A binder at this site on the uncharacterized Caenorhabditis elegans protein R166.3 faces a mixed chemical problem. Basic and acidic side chains lie among aromatic and aliphatic ones, spread over helices, strands and loops, so nonpolar surface must be covered without leaving nearby charges buried and unpaired.

Target sequence: MTSANIQMAVYCFDVINAQLNREKEPPVPKEIPNVKLPLFVTWKKGHQHDLRGCIGTFSDLRLGEGLNEYAKTSAFHDSRFKPISREEVPSLQCGVSLLINFEPIHNFRDWTIGRHGVRMNFDDGHRNRSAVFLPEVAQEQGWNHVETIDHLIRKSGYGGHINDALRSALRIVRFQSSKLVLDYKDYVNYKQSHGLPLPR

Starting design, a 78-residue minibinder: MSEYIDRLTEEHLKNLTDERIDKILKELKEEFGDYLNLESIKKHLQELVKTGNPYSFMDYMMGNPKVFKFIMKKILSQ

Predicted complex (target, then binder):
Amino acid sequence: MTSANIQMAVYCFDVINAQLNREKEPPVPKEIPNVKLPLFVTWKKGHQHDLRGCIGTFSDLRLGEGLNEYAKTSAFHDSRFKPISREEVPSLQCGVSLLINFEPIHNFRDWTIGRHGVRMNFDDGHRNRSAVFLPEVAQEQGWNHVETIDHLIRKSGYGGHINDALRSALRIVRFQSSKLVLDYKDYVNYKQSHGLPLPR
Amino acid sequence: MSEYIDRLTEEHLKNLTDERIDKILKELKEEFGDYLNLESIKKHLQELVKTGNPYSFMDYMMGNPKVFKFIMKKILSQ
């Protein structure tokens, strides 16, 4: 089982530092497994850890390539925010989220609010419908299981009647998020303790 | 049971005029500072009004519950 590790977050910092300093991209550390998983990279800023960027994908990507791409996309191309500046980097926190443990379920209630995200598909007689919610969504919205599933159906664009027959016909996959968070100070400490070059 | 999305009505969206959006954006800047892309947030609020699709706006705000909650409270308070 693959879980988010410190080297992944260190790599994300190295990637954006290299971009900001116009240096050669860092090689992918060997501690990052050569597997494909969906992932998100999150940048937060300051003592309050305010969101500064968060972009990722639900598609499987090789972790090294995905971390490289989404460290930069989240830092510089999140449309909600101005691009992260070089001067901001010492105030950043990096979060790496891997989406893991994808499990088909037969009962649409067989998932834990706050622990699992849910992805669903169904054929409504005219088209294939699909939608996904990350693990945080139901808890943040205050939804129970039925409410979450009904919102997932609506998110897919389905406007028809929802009943237990429809809910039972959905193909649902539950999944989890493995997250590691690294503050800039701990990134610097990691580099120093491993004899690695400090960022300029 | 929803705190935000289920409470959003057609009347809330009708009241979310460009003037109201600009007020919300000014309050956002005061609360969260100068790093937000207010023009992009404005576009997504206008799209929410045009389409009535709360899930597109929720996806846009993914990972940013403080800003999302701030905006939704302003919309729902009218």

All structures and changes in binding were predicted by computation, and none was confirmed by measurement. Each candidate was made from the current lead, meaning the best design so far, and compared with it.

## Candidate 1: M62→F

M62→F appeared to improve predicted binding slightly. In a binder loop, methionine had rested against target L134 and hydrogen-bonded through its backbone to target R80. Phenylalanine kept these contacts and also reached target F40 and C54, suggesting that a broad ring covered this nonpolar patch better than a thin, flexible chain. The swap was carried forward.

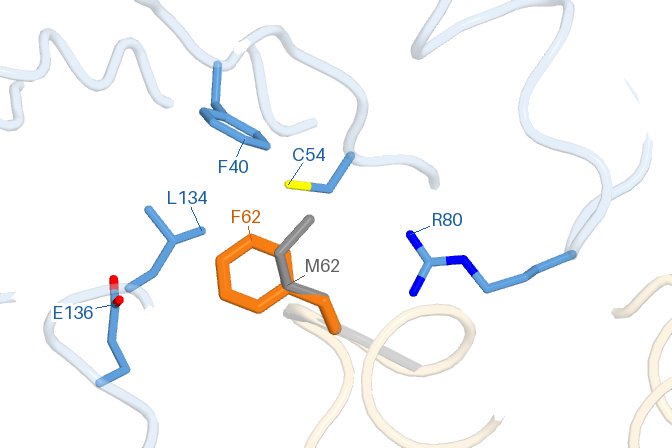
M62→F near target F40, C54, R80 and L134, with the old side chain in gray, the new one in orange and target residues in blue. Dashes in these pictures mark polar contacts in a single prediction; some don't hold up in repeat predictions, and the text doesn't count them.

## Candidate 2: N37→D/N64→D/P65→A

Following N37→D/N64→D/P65→A, the complex showed improved binding in the model. Binder loop residue 37 lost its hydrogen bond to target S79 but kept its backbone pairing with R80 and its contact with F81. Binder residues 64 and 65 still lay against target L51 and E140, respectively. The added negative charge may have suited the basic residues around the site, but no new contact explained the gain, and no single swap could be credited. All three were retained.

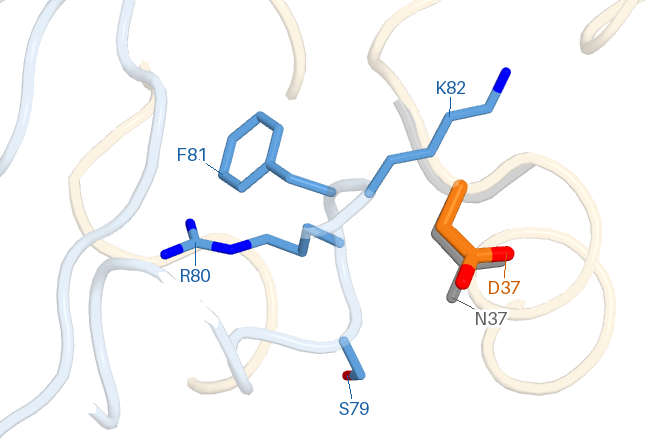
N37→D beside target S79, R80, F81 and K82.

## Candidate 3: Y35→D

Relative to the current lead, Y35→D made the design a better predicted binder. The loop tyrosine had leaned on target R52 and F81. Aspartate gave up F81 but formed salt bridges with target K45 and R52, while preserving the backbone hydrogen bond to K82. Pairing with these basic strand residues probably outweighed both the lost aromatic contact and the proximity of acidic target E88. This candidate became the current lead.

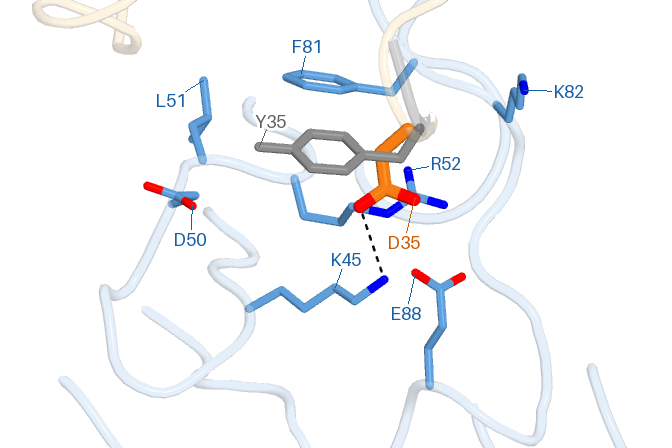
Y35→D among target K45, R52, F81, K82 and E88.

## Candidate 4: S2→Y/L36→D/G63→I

S2→Y/L36→D/G63→I was predicted to disfavor complex formation strongly. Among these binder loop residues, L36 had sat against target F81, whereas S2 only grazed the region around target W143 and G63 scarcely reached target L51. The new binder could not be placed reliably, so its contacts were unknown. A charge beside F81 or the loss of glycine's flexibility could have been costly, but the effects were not separable. The swaps were discarded.

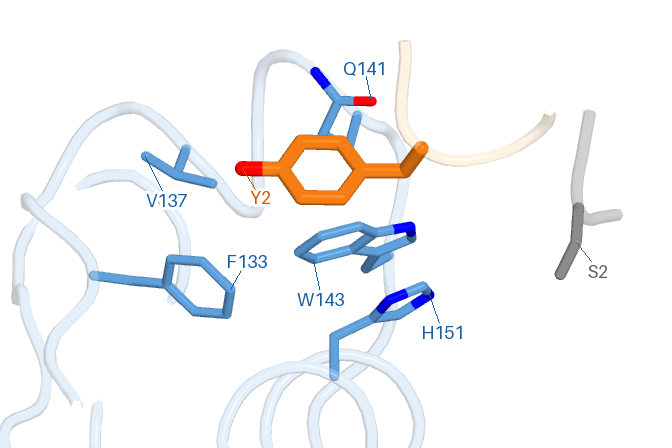
S2→Y with target F133, V137, Q141, W143 and H151, the old binder superimposed on the new pose.

## Candidate 5: L36→F/S40→G/M58→F

Our model estimated that L36→F/S40→G/M58→F boosted binding. Binder F36 met target F81 as leucine had, now with an aromatic ring. In helix 4, binder residue 58 exchanged target W143 for F133 and V137 while staying against Q141. In helix 3, G40 lost the serine's hydrogen bonds to target S79, but binder Y60 gained one to the S79 backbone. Elsewhere, binder M61 settled against target R80, and binder F62 left target F40. Better nonpolar packing plausibly contributed, although the gain belonged to the set, which was adopted whole.

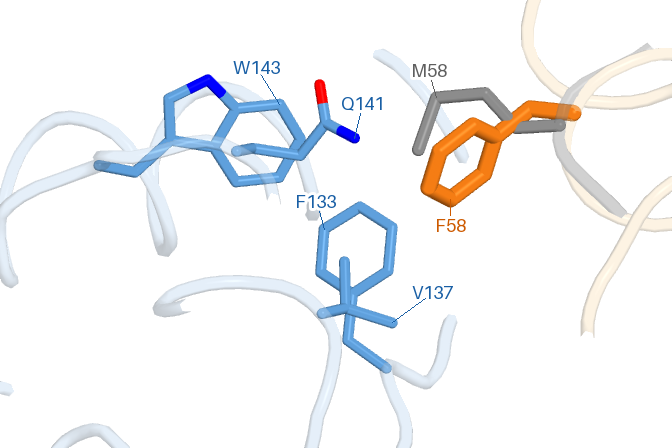
M58→F near target F133, V137, Q141 and W143.

## Candidate 6: F36→E/Y60→L/F62→Y

Introduced into the current lead, F36→E/Y60→L/F62→Y produced a large loss in predicted binding. Binder E36 only skimmed target F81, and L60 lacked the tyrosine's hydrogen bonds to the backbone of target S79 and R80. Binder Y62 shifted from target C54 and L134 to E136 and V137, hydrogen-bonding to E140. New polar contacts apparently did not make up for disturbing these aromatic positions together, and the candidate was dropped.

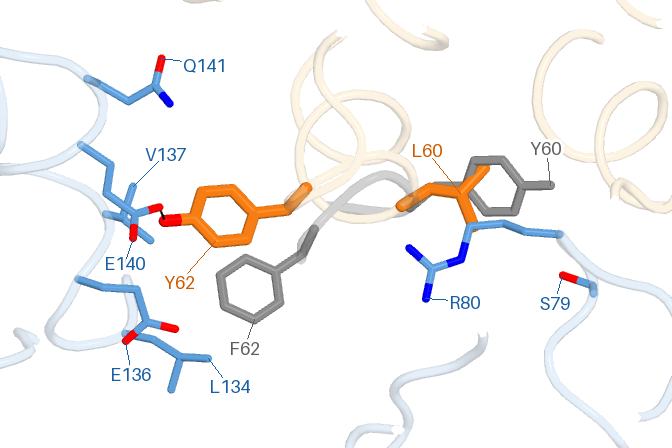
F62→Y and Y60→L with target S79, R80, L134, E136, V137 and E140.

## Candidate 7: D35→Y

D35→Y appeared to impair predicted binding severely. The restored tyrosine regained target F81 and kept the backbone bond to K82, but forfeited the salt bridges to K45 and R52. This reversal of candidate 3 supported the inference that charge pairing mattered more here than aromatic bulk. The current lead kept D35.

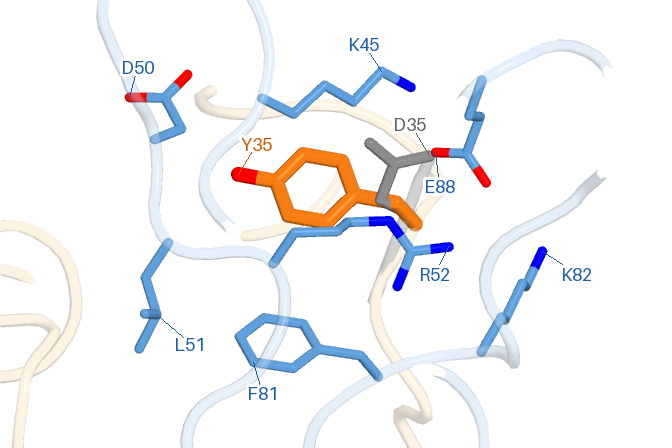
D35→Y among target K45, R52, F81, K82 and E88.

## Candidate 8: R7→K/D37→N/Y60→F

Following R7→K/D37→N/Y60→F, the complex showed essentially unchanged computed binding. Binder residue 7 had no lasting target contact in either form. Binder N37 recovered a hydrogen bond to the backbone of target S79, while F60, lacking a hydroxyl, lost its side-chain bonds to the S79 and R80 backbone. These changes may have offset each other. None was kept.

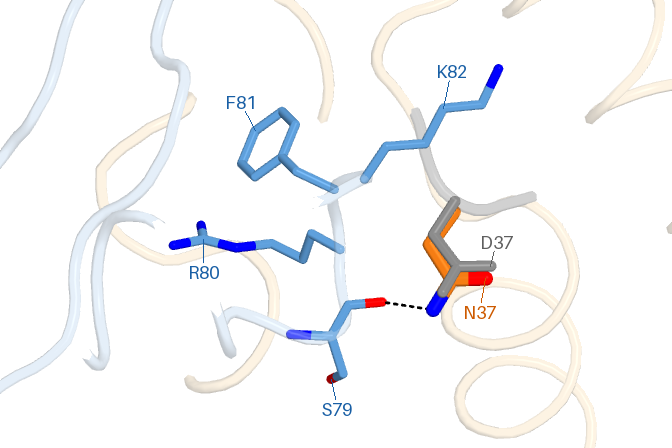
D37→N beside target S79, R80, F81 and K82.

## Candidate 9: D34→E

Relative to the current lead, D34→E gave a roughly equivalent predicted binder. Either loop residue hydrogen-bonded to target K82 through its own backbone, which may explain why a longer acidic side chain mattered little. Elsewhere, the binder's N-terminus gained contacts with target E140 and Q141, while binder K66 lost its salt bridge to target D50. D34 stayed.

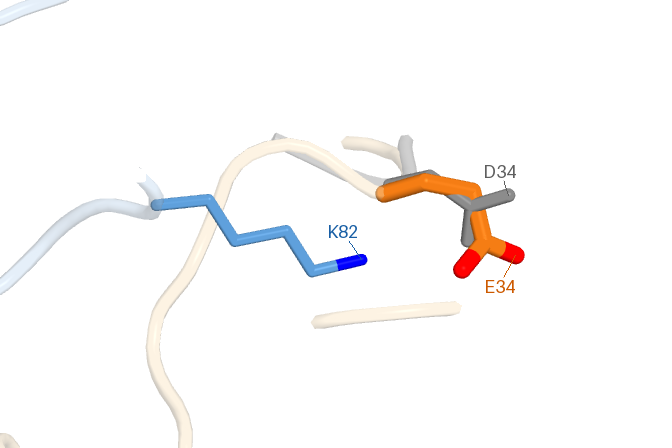
D34→E next to target K82.

## Candidate 10: D35→W/D37→L/Y55→E

According to the model, D35→W/D37→L/Y55→E likely disfavored complex formation by a wide margin. No dependable binding arrangement emerged. The swaps removed the carboxylate that had paired with target K45 and R52, placed leucine in the loop beside target F81, and replaced the helix 4 tyrosine that had lain against target F133, H151, R154 and K155. The loss of D35 was a plausible cause given candidate 7, but the other swaps could also have contributed. The current lead was unchanged.

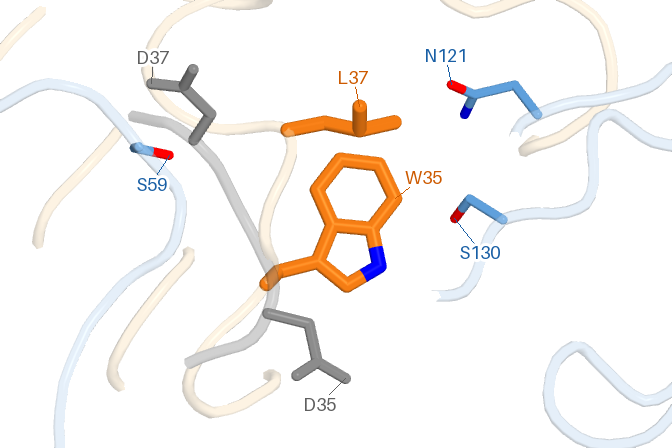
D35→W and D37→L with target S59, N121 and S130, the old binder superimposed on the new pose.

## Candidate 11: M1→Y/F58→T/D64→E

Our model estimated that M1→Y/F58→T/D64→E greatly diminished binding. Binder M1 had contacted target Q141 and G142, F58 had covered target F133, V137 and Q141, and D64 had adjoined target L51. The new binder's position was too uncertain to assign contacts. A small, polar threonine would probably replace the ring poorly, although that swap was not tested alone. The candidate was set aside.

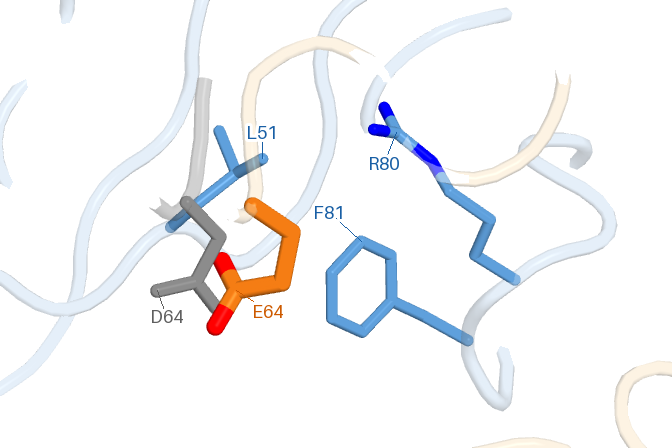
D64→E with target L51, R80 and F81.

## Candidate 12: A65→R

Introduced into the current lead, A65→R produced no appreciable change in predicted binding. In helix 5, arginine lay against target E140, which alanine had hardly reached, but formed no salt bridge. Binder S2 also gained hydrogen bonds, while binder F58 lost target F133. Merely bringing opposite charges together seemed insufficient here, and A65 was retained.

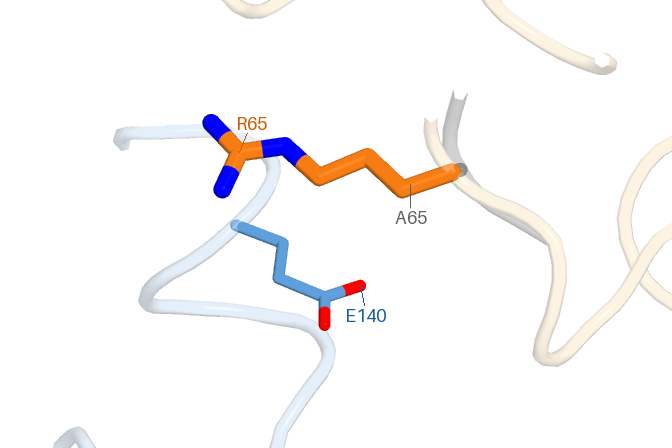
A65→R next to target E140.

## Candidate 13: K29→S

K29→S appeared to improve modelled binding. Neither residue at this helix 2 position made a persistent target contact, and the only change elsewhere was the loss of a hydrogen bond between binder D6 and target H151. The contacts therefore did not explain the gain. The swap entered the current lead.

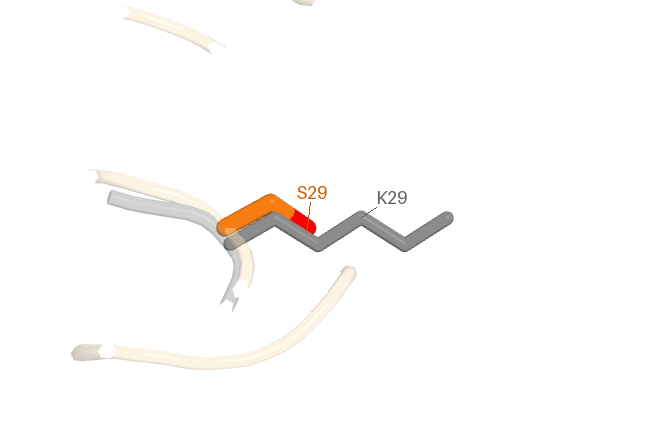
K29→S on the binder, with no target residue near enough to be drawn.

## Candidate 14: Y60→F

Following Y60→F, the complex showed impaired binding in the prediction. The helix 4 ring still rested on target S79 and R80, but the hydrogen bond to the S79 backbone disappeared with the hydroxyl. Binder F58 and F62 also lost target F133 and C54, respectively. The hydroxyl thus seemed useful, and in candidate 8 its absence may have been masked by binder N37 bonding to the same backbone. Y60 was kept.

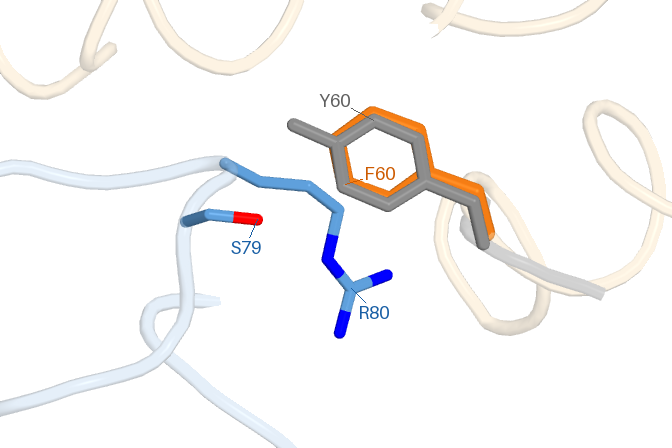
Y60→F beside target S79 and R80.

## Candidate 15: F36→L

Relative to the current lead, F36→L made the design a much poorer predicted binder. Leucine still touched target F81, but binder Y55 no longer packed against target H151, and binder F62 lost target C54. An aromatic partner for F81 may have seated the whole binder better than an aliphatic one. This reversal isolated one swap from candidate 5 and supported its value, at least in this background. F36 remained.

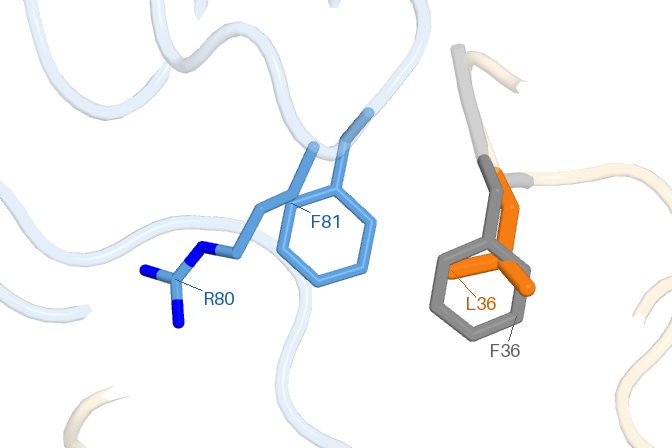
F36→L beside target R80 and F81.

## Candidate 16: E3→M

By the model's estimate, E3→M likely left complex formation about the same. Near the binder's N-terminus, glutamate had made no regular contact, whereas methionine reached target Q141. Binder Y55 gained target F133, among other additions, but binder F62 lost target C54 and V137. Gains and losses may have balanced, and the swap was not adopted.

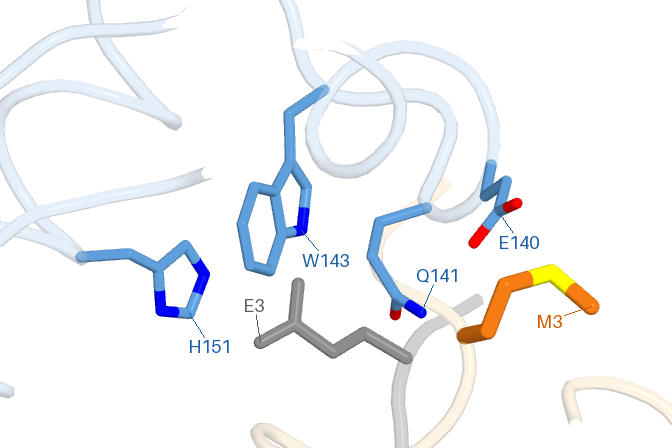
E3→M near target E140, Q141, W143 and H151.

## Candidate 17: I41→N

Our model estimated that I41→N diminished binding. The helix 3 isoleucine had only brushed target S79 and R80, and asparagine added a hydrogen bond to the R80 backbone. However, binder Y60 lost its bond to target S79, and binder Y55 and F58 lost packing against target H151 and F133, respectively. Isoleucine may have helped position the neighboring helix 4. The swap was rejected.

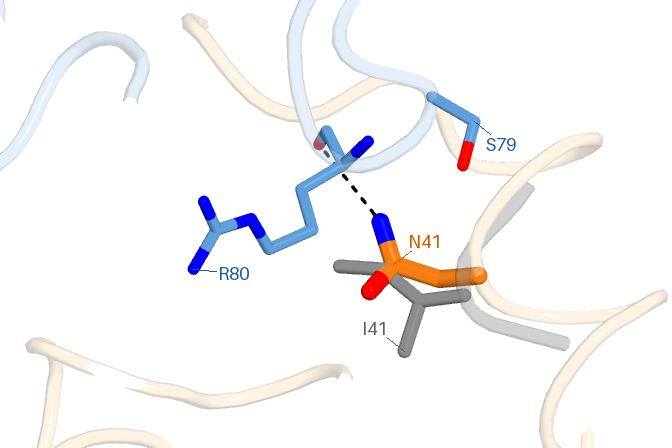
I41→N beside target S79 and R80.

## Final design

Candidate 13 was the best overall, with a confidently modelled interface and far better predicted binding than the start. It carried K29→S/Y35→D/L36→F/N37→D/S40→G/M58→F/M62→F/N64→D/P65→A.

Final sequence: MSEYIDRLTEEHLKNLTDERIDKILKELSEEFGDDFDLEGIKKHLQELVKTGNPYSFFDYMFGDAKVFKFIMKKILSQ

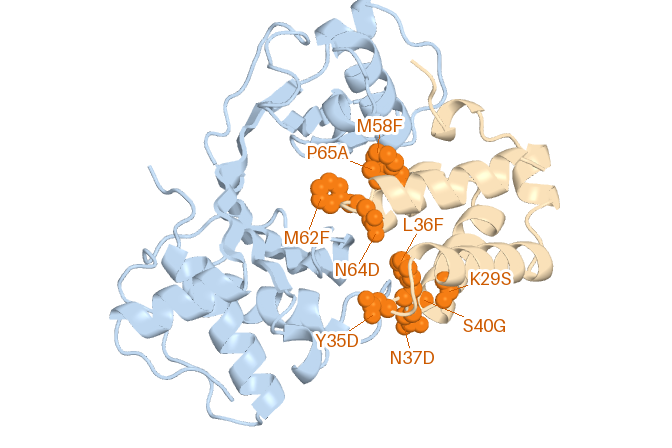
The whole final complex, with the target in pale blue, the binder in pale orange and side chains that differ from the start as orange spheres.

## What the target favored

The predictions favored a binder loop at positions 34–37 whose backbone hydrogen-bonded to target R80 and K82. Its best-supported side chains were aspartate at 35, paired with target K45 and R52, and phenylalanine at 36, against target F81. Single swaps also favored tyrosine at 60, whose hydroxyl reached the target S79 backbone, and slightly favored phenylalanine at 62, on target C54 and L134. Serine at 29 was preferred to lysine for reasons that remained unclear.

Binder Y55 and F58 covered the target surface around H151 and V137, although the evidence for needing rings there came only from combined swaps. Binder D59 and K66 formed salt bridges with target K155 and D50 but were never varied.

The predictions argued against an aromatic residue at binder position 35, leucine at 36, removal of the hydroxyl at 60 on its own, and asparagine at 41. Acidic residues at 36 appeared only in combinations that fared far worse, and added contacts at 3 and 65 brought no clear benefit. Overall, the model preferred an acid at the target's basic strand patch, rings on its nonpolar surfaces and a hydrogen-bond partner for its loop backbone.